Substitutions in a minibinder against heme-binding protein 2

The target was heme-binding protein 2 from Schistosomatidae, the blood flukes. Its binding site comprised one face of a helix and the neighbouring strands and loops.

Target sequence: MCSPLYDVLESYESGKVKKGSVRVSKWMGYRNESMTFDEIMEQVEVAFAEKFGSKDCNKYPTVVEIRPSGGPACESLFTVLRHVTDDQIGMKACDKSPHIFQSEWPNFSVYIKRFHLKSIKQDEFMDETKDFIEQLSEGNFNYMPEPYYWIIYDPSLMNGEDGNAEIWLKIE

Starting minibinder, 65 residues: MSKEQREYFKRHNKLKRKYYKLFIDAYLSDGEEREELKRQMAEVMDEAEEEYEKFQKTHPGLVLQ

A model of the two together, with the target as the first chain:
């Protein structure tokens, strides 16, 4: 039903690292600089409930874009994005909330790690991100230091896949 | 982009990758280990600022992204 987010260009390290070309796509986003990961994940469900209904394509994949803060608190800015079709763009996205916005992604390339997420917790994503960054560094892959992305797929559609989540790092 | 700009961006990105490795380690730690990692992050940021200032002095008017 839902289209893939990217085309696989190459695989490395016996398939543990993929290079992908992210397709031109449109997104509905939620951003709030004051929120923790848990807060924003909860609030995006409230914010998008009336907009998207129960369609699995809109809930999954959910993309979280992370820009680590350079300030003394070492906080991250989280942006939560859900894919939308042209039919779903409409004028309602920008109506009443200062935190909801629309975005278009250009084509761009990423290194991709797919893995099995045990729970939707920031700690587990951070552990996996650390491991991926170490793997890329050891393999001399050149990646952009930020932003990085966490992708959460529909668990019910993951039969035949090697995981239910991904980490993306943009290629330098 | 000039050779000097490309070299600057390579150094800058290398420092930022080091910074964000430390950031992730600090997030996953606590106590004295976390505070030491934060101190190391501050040192990397200071180095990045020094490299930026050096570049700006030799390339005034160039716009950096």
């Amino acid at each position: 039903m839902c289209s893939p987010l990217y085309d696989v260009l190459e695989s490395y390290e016996s398939g543990k690292v993929k290079k992908g070309s992210v397709r031109v796509s449109k997104w509905m986003g939620y951003r709030n600089e004051s929120m923790t990961f848990d807060e924003i994940m909860e609030q995006v469900e409230v914010a998008f409930a009336e907009k998207f209904g129960s369609k699995d394509c809109n809930k999954y994949p959910t993309v979280v874009e992370i820009r680590p803060s350079g300030g003394p608190a070492c906080e991250s800015l989280f942006t939560v994005l859900r894919h939308v079709t042209d039919d779903q763009i409409g004028m309602k996205a920008c109506d009443k909330s200062p935190h909801i916005f629309q975005s278009e992604w250009p084509n761009f390339s990423v290194y991709i790690k797919r893995f099995h997420l045990k729970s939707i917790k920031q700690d587990e994503f951070m552990d996996e991100t650390k491991d991926f960054i170490e793997q890329l560094s050891e393999g001399n892959f050149n990646y952009m230091p930020e932003p990085y992305y966490w992708i959460i797929y529909d668990p019910s559609l993951m039969n035949g896949e090697d995981g239910n989540a991904e980490i993306w790092l943009k290629i330098e | 982009m000039s050779k000097e700009q490309r070299e600057y961006f390579k150094r800058h990105n290398k420092l930022k990758r080091k910074y964000y490795k430390l950031f992730i380690d600090a997030y996953l730690s606590d106590g004295e280990e976390r505070e030491e990692l934060k101190r190391q992050m501050a040192e990397v940021m200071d180095e990045a600022e020094e490299e930026y200032e050096k570049f700006q002095k030799t390339h005034p008017g160039l716009v950096l992204q």

The target helix presented nonpolar Met126 and Ile133 among the polar Gln122, Asp123, Asp127, Lys130 and Ser137. Nearby lay a segment running from Pro68 to Ser76, a loop bearing Tyr143, Met144, Pro145 and Glu146, and the terminal Glu172. The binder met this surface mainly through its first helix. Below, residues numbered up to 65 belong to the binder, and higher numbers to the target.

All structures and changes in binding were predicted by computation, and none was measured. Each mutant was compared with its parent, the best design up to that point, and its substitutions were carried forward only if it became the new parent.

1. Changing asparagine 13 to histidine and lysine 16 to tyrosine gave a far poorer predicted binder. His13 preserved the hydrogen bond to target Glu172 and added contact with Met144. Tyr16 still lay against Pro145 but, being uncharged, could not replace the lysine's salt bridge to Glu146. That loss was the likelier cause, although the substitutions were not tested apart.

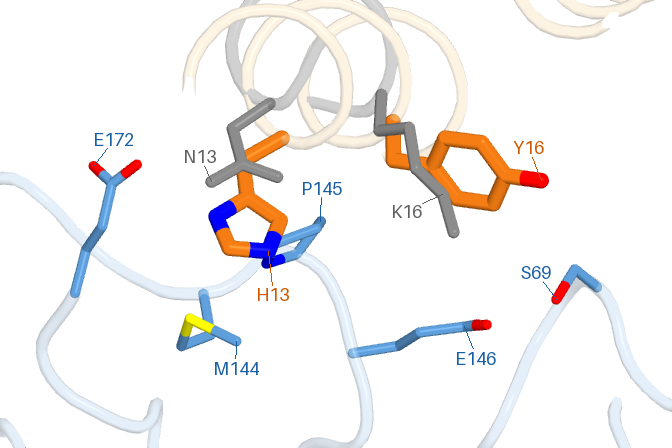
Asparagine 13 to histidine and lysine 16 to tyrosine near Pro145, Glu146 and Glu172, with old side chains gray, new ones orange and target residues blue. Dashes in these pictures mark polar contacts in a single prediction; the text counts only contacts that most of the models share.

2. The mutant with arginine 17 to tyrosine and methionine 41 to isoleucine was a far poorer predicted binder. It could not be placed reliably on the target. In the parent, Arg17 hydrogen-bonded to the Tyr143 backbone and formed a salt bridge with Glu172, whereas Met41 made no lasting contact. Suspicion therefore fell mainly on the loss of arginine.

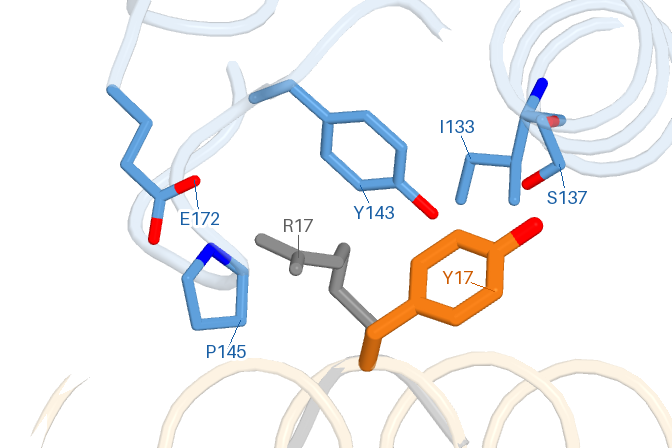
Arginine 17 to tyrosine, overlaid on the parent's pose, near target Tyr143, Pro145 and Glu172.

3. Phenylalanine 23 to histidine, with isoleucine 24 to tryptophan, produced a far poorer predicted binder. No dependable bound arrangement emerged. Both original residues had rested on target Met126, with Phe23 also reaching Pro68, Cys74 and Glu75. A more polar ring beside a much bulkier one may have disrupted this packing.

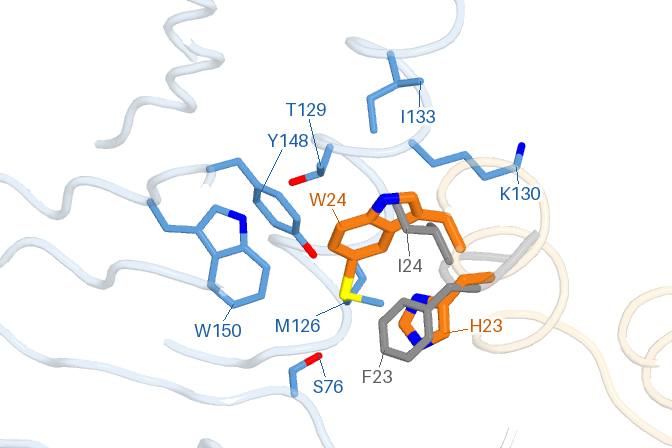
Phenylalanine 23 to histidine and isoleucine 24 to tryptophan, near target Met126, Lys130 and Tyr148.

4. Lysine 16 to arginine and tyrosine 20 to valine made a better predicted binder, which became the parent. Arg16 kept the salt bridge to target Glu146, packed against that residue and added a hydrogen bond to Ser69, as its broad guanidinium group allowed. Val20 stayed against Pro145 and Glu146 but gave up the tyrosine's hydrogen bond and its contact with Pro68. The binder's Tyr19 now settled against Pro68 and Ser69. Either substitution could have supplied the gain.

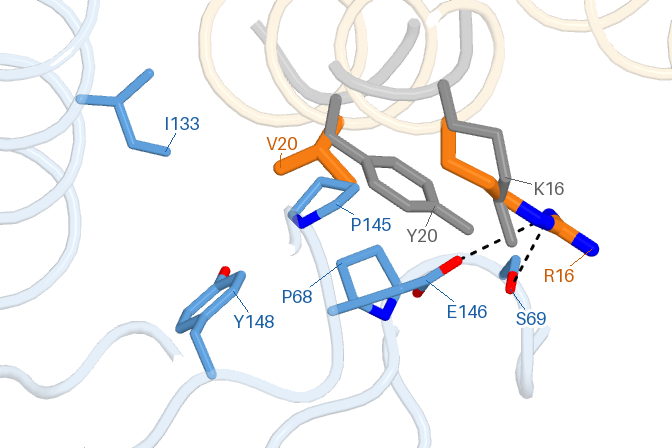
Lysine 16 to arginine and tyrosine 20 to valine, near target Ser69, Pro145 and Glu146.

5. Tyrosine 19 to arginine and leucine 28 to valine left predicted binding about the same. Arg19 traded packing against target Pro68 and Ser69 for a salt bridge to Glu146, while Val28 touched Met126 instead of Asp127 and retained Lys130. Since Arg16 already paired with Glu146, another positive partner may have added little.

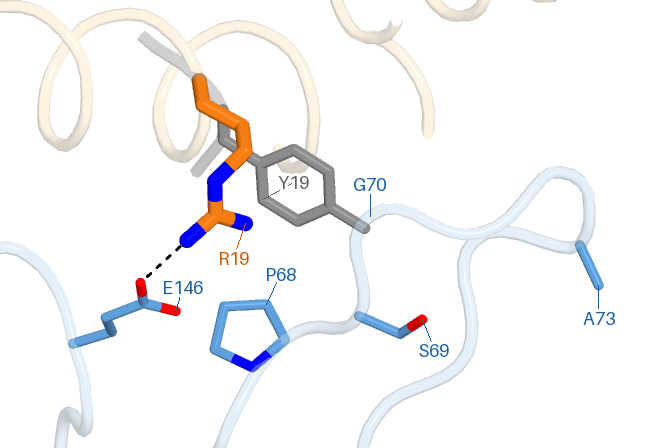
Tyrosine 19 to arginine, near target Pro68, Ser69 and Glu146.

6. With tyrosine 19 to leucine and methionine 41 to valine, the mutant was a comparable predicted binder. Leu19 made no persistent contact with the target, and Phe23 lost Met126. On the binder's second helix, position 41 moved from target Ala73 to Cys74, and Met45 reached Gly70. These losses and gains may have offset each other.

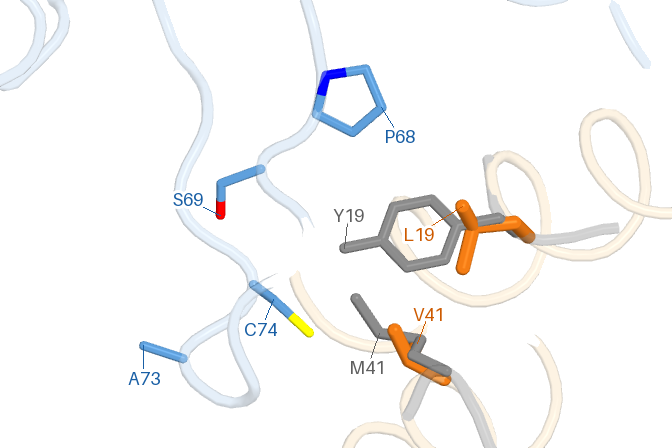
Tyrosine 19 to leucine and methionine 41 to valine, near target Pro68, Ser69, Ala73 and Cys74.

7. Arginine 16 to lysine, paired with valine 20 to tryptophan, yielded neither a better nor a poorer predicted binder. Lys16 maintained the bonds to target Ser69 and Glu146. The large indole of Trp20 spread across Pro68, Thr129, Ile133, Tyr143, Pro145, Tyr148 and Leu169. The contacts did not explain why so much new packing brought no net benefit.

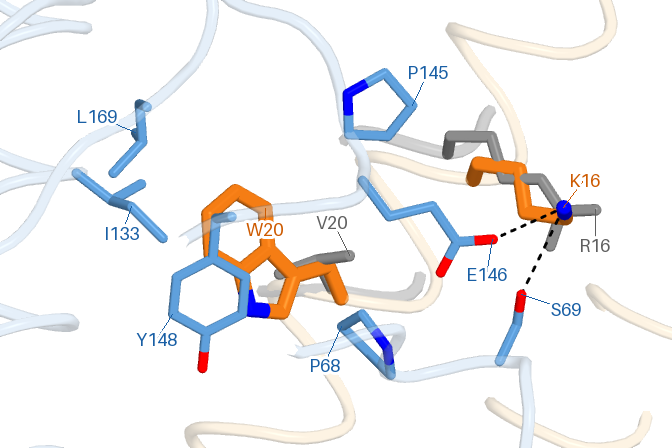
Arginine 16 to lysine and valine 20 to tryptophan, near target Ile133, Glu146, Tyr148 and Leu169.

8. Phenylalanine 23 to tyrosine and leucine 28 to lysine made little difference to predicted binding. Tyr23 kept an aromatic ring against target Pro68, Glu75 and Met126 but lost Cys74. Lys28 replaced packing against Asp127 with a salt bridge. Exposed charge pairs often repay little more than the cost of shedding water, which may have applied here.

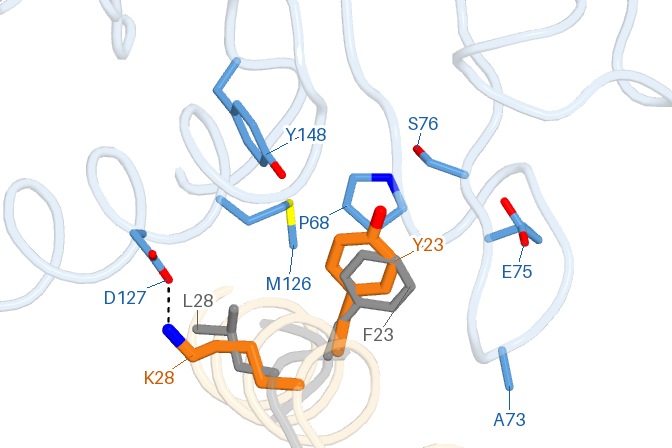
Phenylalanine 23 to tyrosine and leucine 28 to lysine, near target Pro68, Met126 and Asp127.

9. Combining phenylalanine 23 to histidine with isoleucine 24 to phenylalanine gave a predicted binder on a par with the parent. His23 lost target Met126 but hydrogen-bonded to the backbone at Ser69, Cys74 and Glu75. Phe24 retained Met126 and Lys130 and extended to Thr129, Ile133 and Tyr148. Because His23 was tolerated here, the decline in mutant 3 probably arose from Trp24, alone or together with the histidine.

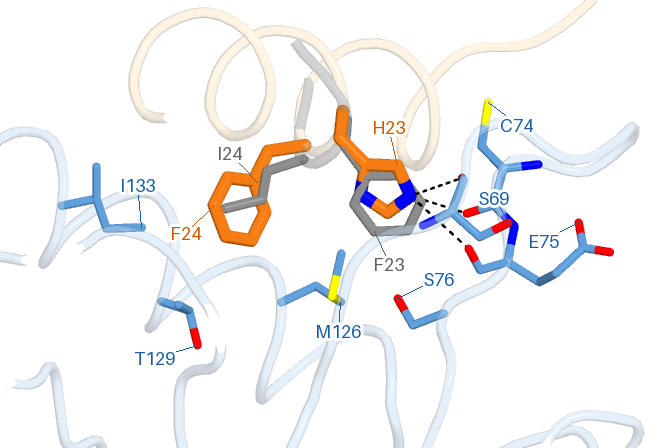
Phenylalanine 23 to histidine and isoleucine 24 to phenylalanine, near target Cys74, Glu75, Met126 and Ile133.

10. After arginine 16 to lysine and tyrosine 27 to histidine, predicted binding was essentially unchanged. Lys16 again bonded to target Ser69 and Glu146. His27 preserved the hydrogen bond to Asp123 and the packing against Gln122 and Met126, suggesting that a smaller polar ring could serve. Elsewhere, Lys21 lost its hydrogen bond to Ser137 without evident cost.

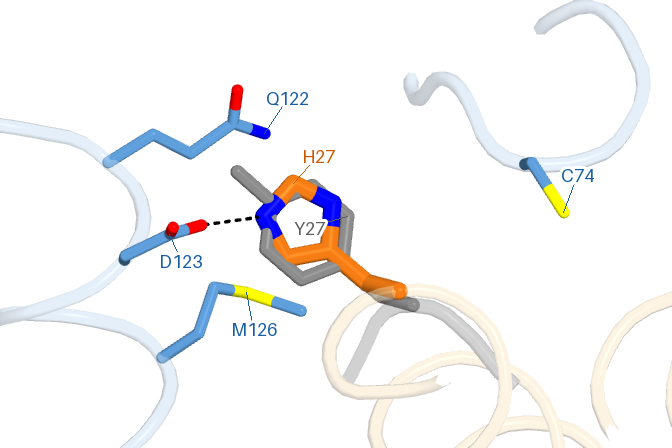
Tyrosine 27 to histidine, near target Gln122, Asp123 and Met126.

11. Phenylalanine 23 to glutamate and leucine 28 to histidine resulted in a far poorer predicted binder. Its position on the target was uncertain. In the parent's arrangement, Glu23 would have put a negative charge against nonpolar Pro68 and Met126 and near Glu75, a plausible penalty. Replacing the leucine beside Asp127 and Lys130 may also have contributed.

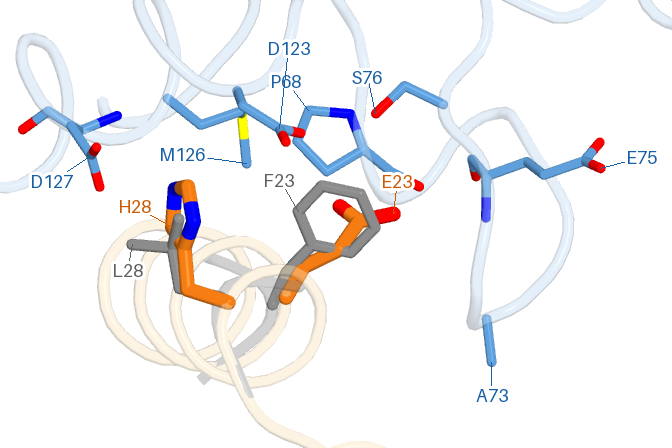
Phenylalanine 23 to glutamate and leucine 28 to histidine, overlaid on the parent's pose, near target Glu75, Met126 and Asp127.

12. The substitutions arginine 16 to lysine and valine 20 to glycine gave a similar predicted binder. Lys16 held on to target Ser69 and Glu146, while Gly20, lacking a side chain, gave up the packing against Pro145 and Glu146. With glycine and tryptophan both tolerated alongside Lys16, size at position 20 appeared to matter little.

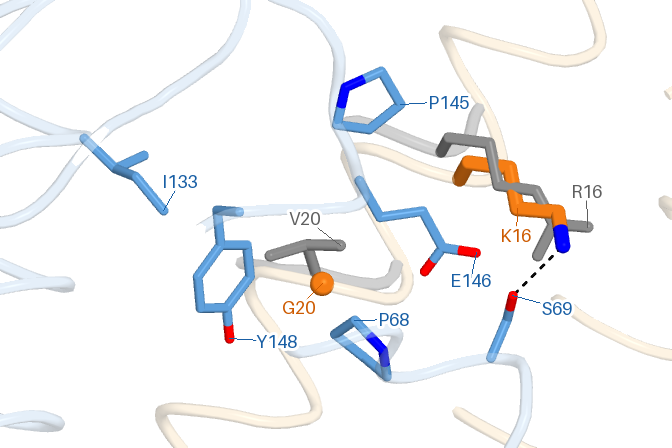
Arginine 16 to lysine and valine 20 to glycine, near target Ser69, Pro145 and Glu146.

13. Tyrosine 19 to threonine and isoleucine 24 to glutamine made a far poorer predicted binder. The complex was too uncertain for new contacts to be assigned. Position 19 had already accepted arginine and leucine, so the likelier problem was a polar amide where Ile24 had lain against target Met126 and Lys130.

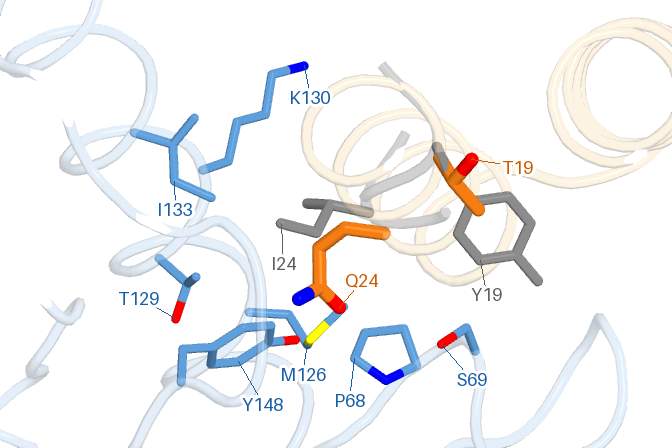
Tyrosine 19 to threonine and isoleucine 24 to glutamine, overlaid on the parent's pose, near target Pro68, Met126 and Lys130.

14. When isoleucine 24 to glutamine was paired with methionine 45 to leucine, the mutant was again a far poorer predicted binder. It too lacked a reliable placement. Met45 had only grazed target Ser69, so its replacement removed little from the interface. The shared Gln24 strengthened the inference that this position needed a hydrophobic side chain.

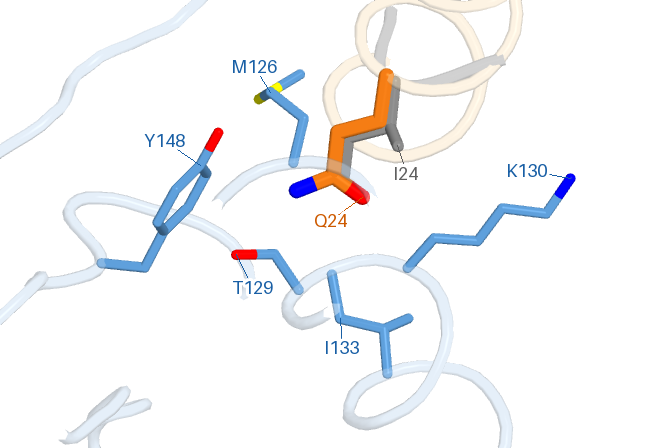
Isoleucine 24 to glutamine, overlaid on the parent's pose, near target Met126, Lys130 and Ile133.

15. Lysine 21 to asparagine, with phenylalanine 23 to leucine, gave a poorer predicted binder. The shorter Asn21 lost the hydrogen bond to target Ser137 and only brushed Lys130 and Ile133. Leu23 kept Pro68 but no longer reached Cys74, Glu75 or Met126, and the binder's Lys38 also lost Cys74. Thinner packing at either substituted position could have accounted for the decline.

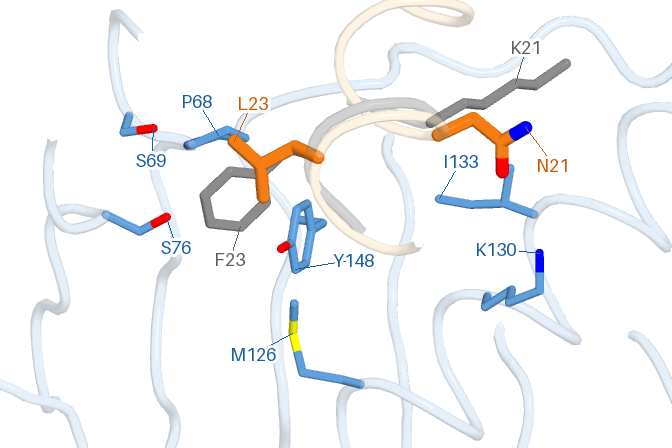
Lysine 21 to asparagine and phenylalanine 23 to leucine, near target Pro68, Met126 and Ile133.

16. The mutant carrying valine 20 to tyrosine and phenylalanine 23 to tyrosine was a poorer predicted binder. Tyr20 regained target Pro68 and its hydrogen bond to Glu146. Tyr23 bonded to Ser76 and the backbone of Cys74 and Glu75 but left Met126. Extra hydrogen bonds thus did not ensure a gain. Mutants 4 and 8 hinted that Tyr20 was the liability, though its contacts did not show why.

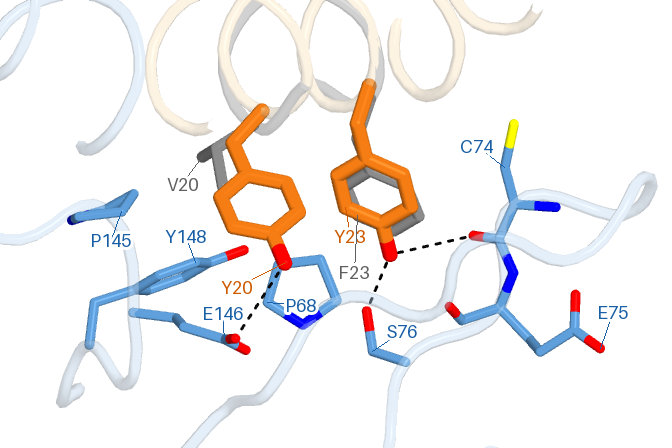
Valine 20 to tyrosine and phenylalanine 23 to tyrosine, near target Pro68, Ser76 and Glu146.

17. Phenylalanine 55 to valine and glutamine 65 to asparagine produced a better predicted binder, and it became the parent. Position 55 lay in the second helix and position 65 at the chain's end, and neither engaged the target steadily before or after. Tyr19 even lost its packing against Pro68 and Ser69, as did Val20 against Glu146. The contacts offered no explanation for the improvement.

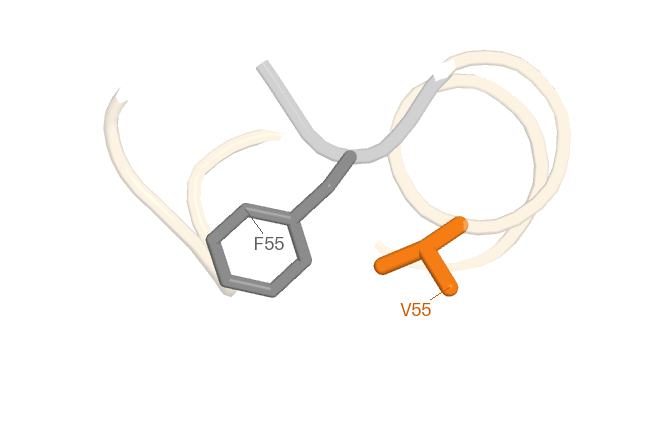
Phenylalanine 55 to valine, with no target residue close enough to be drawn.

18. Arginine 17 to lysine and lysine 21 to leucine left predicted binding roughly level with the new parent's. Lys17 stayed against target Tyr143 and Pro145 but lost the backbone hydrogen bond and the Glu172 salt bridge. Leu21 kept Ile133 without bonding to Ser137. Those polar links therefore seemed dispensable, and mutant 2 may instead have suffered from tyrosine's shape or lack of charge.

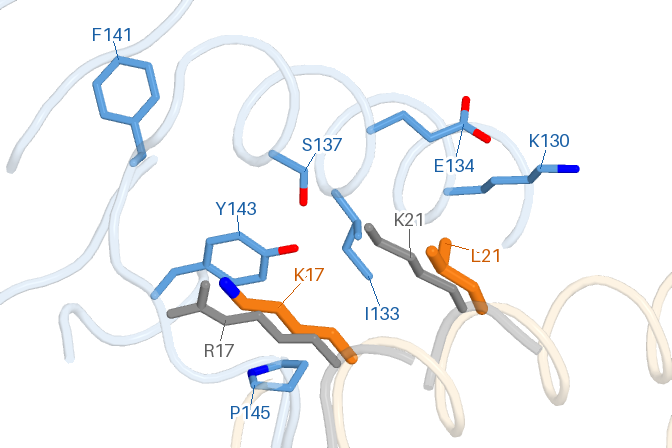
Arginine 17 to lysine and lysine 21 to leucine, near target Ile133, Ser137, Tyr143 and Pro145.

19. Asparagine 13 to leucine and tyrosine 19 to tryptophan gave a better predicted binder, and both were kept. Leu13 gave up the hydrogen bond to target Glu172 but packed against it, Met144 and now Pro145. Where Tyr19 had only skimmed Ser69 and Gly70, Trp19 lay against both and against Pro68. Val20 also regained Glu146, and Phe23 reached Ser69. Fuller nonpolar cover of the prolines probably helped, although neither substitution could be credited alone.

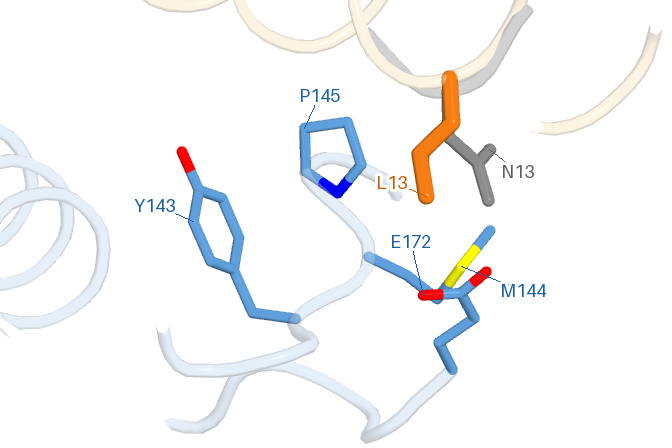
Asparagine 13 to leucine, near target Met144, Pro145 and Glu172.

Mutant 19 was the best design overall, a far better predicted binder than the starting protein, with a confidently modelled interface. It carried Arg16 and Val20 from mutant 4, Val55 and Asn65 from mutant 17, and its own Leu13 and Trp19.

Final sequence: MSKEQREYFKRHLKLRRKWVKLFIDAYLSDGEEREELKRQMAEVMDEAEEEYEKVQKTHPGLVLN

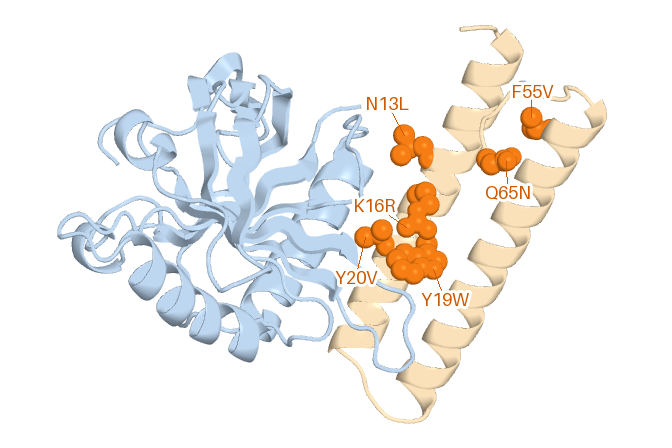
The final complex, with the target pale blue, the binder pale orange and side chains that differ from the start as orange spheres.

Because substitutions came in pairs, the preferences of single positions remained inferences. The predictions favored an interface centred on binder positions 23 and 24, against target Pro68 and Met126. Position 23 suited an aromatic ring, and position 24 a hydrophobic residue such as isoleucine or phenylalanine. Beside this centre, they favored arginine or lysine both at position 16, facing Glu146, and at position 17, against Tyr143 and Pro145. Leucine at 13 and tryptophan at 19 were favored together. A side chain long enough to reach Ile133 served at 21, as did a ring able to hydrogen-bond to Asp123 at 27, while positions 20 and 28 accepted varied side chains.

The predictions argued most strongly against glutamine or tryptophan at 24, glutamate at 23, and tyrosine in place of the positive residues at 16 or 17. More tentatively, they disfavored leucine at 23, asparagine at 21 and tyrosine at 20.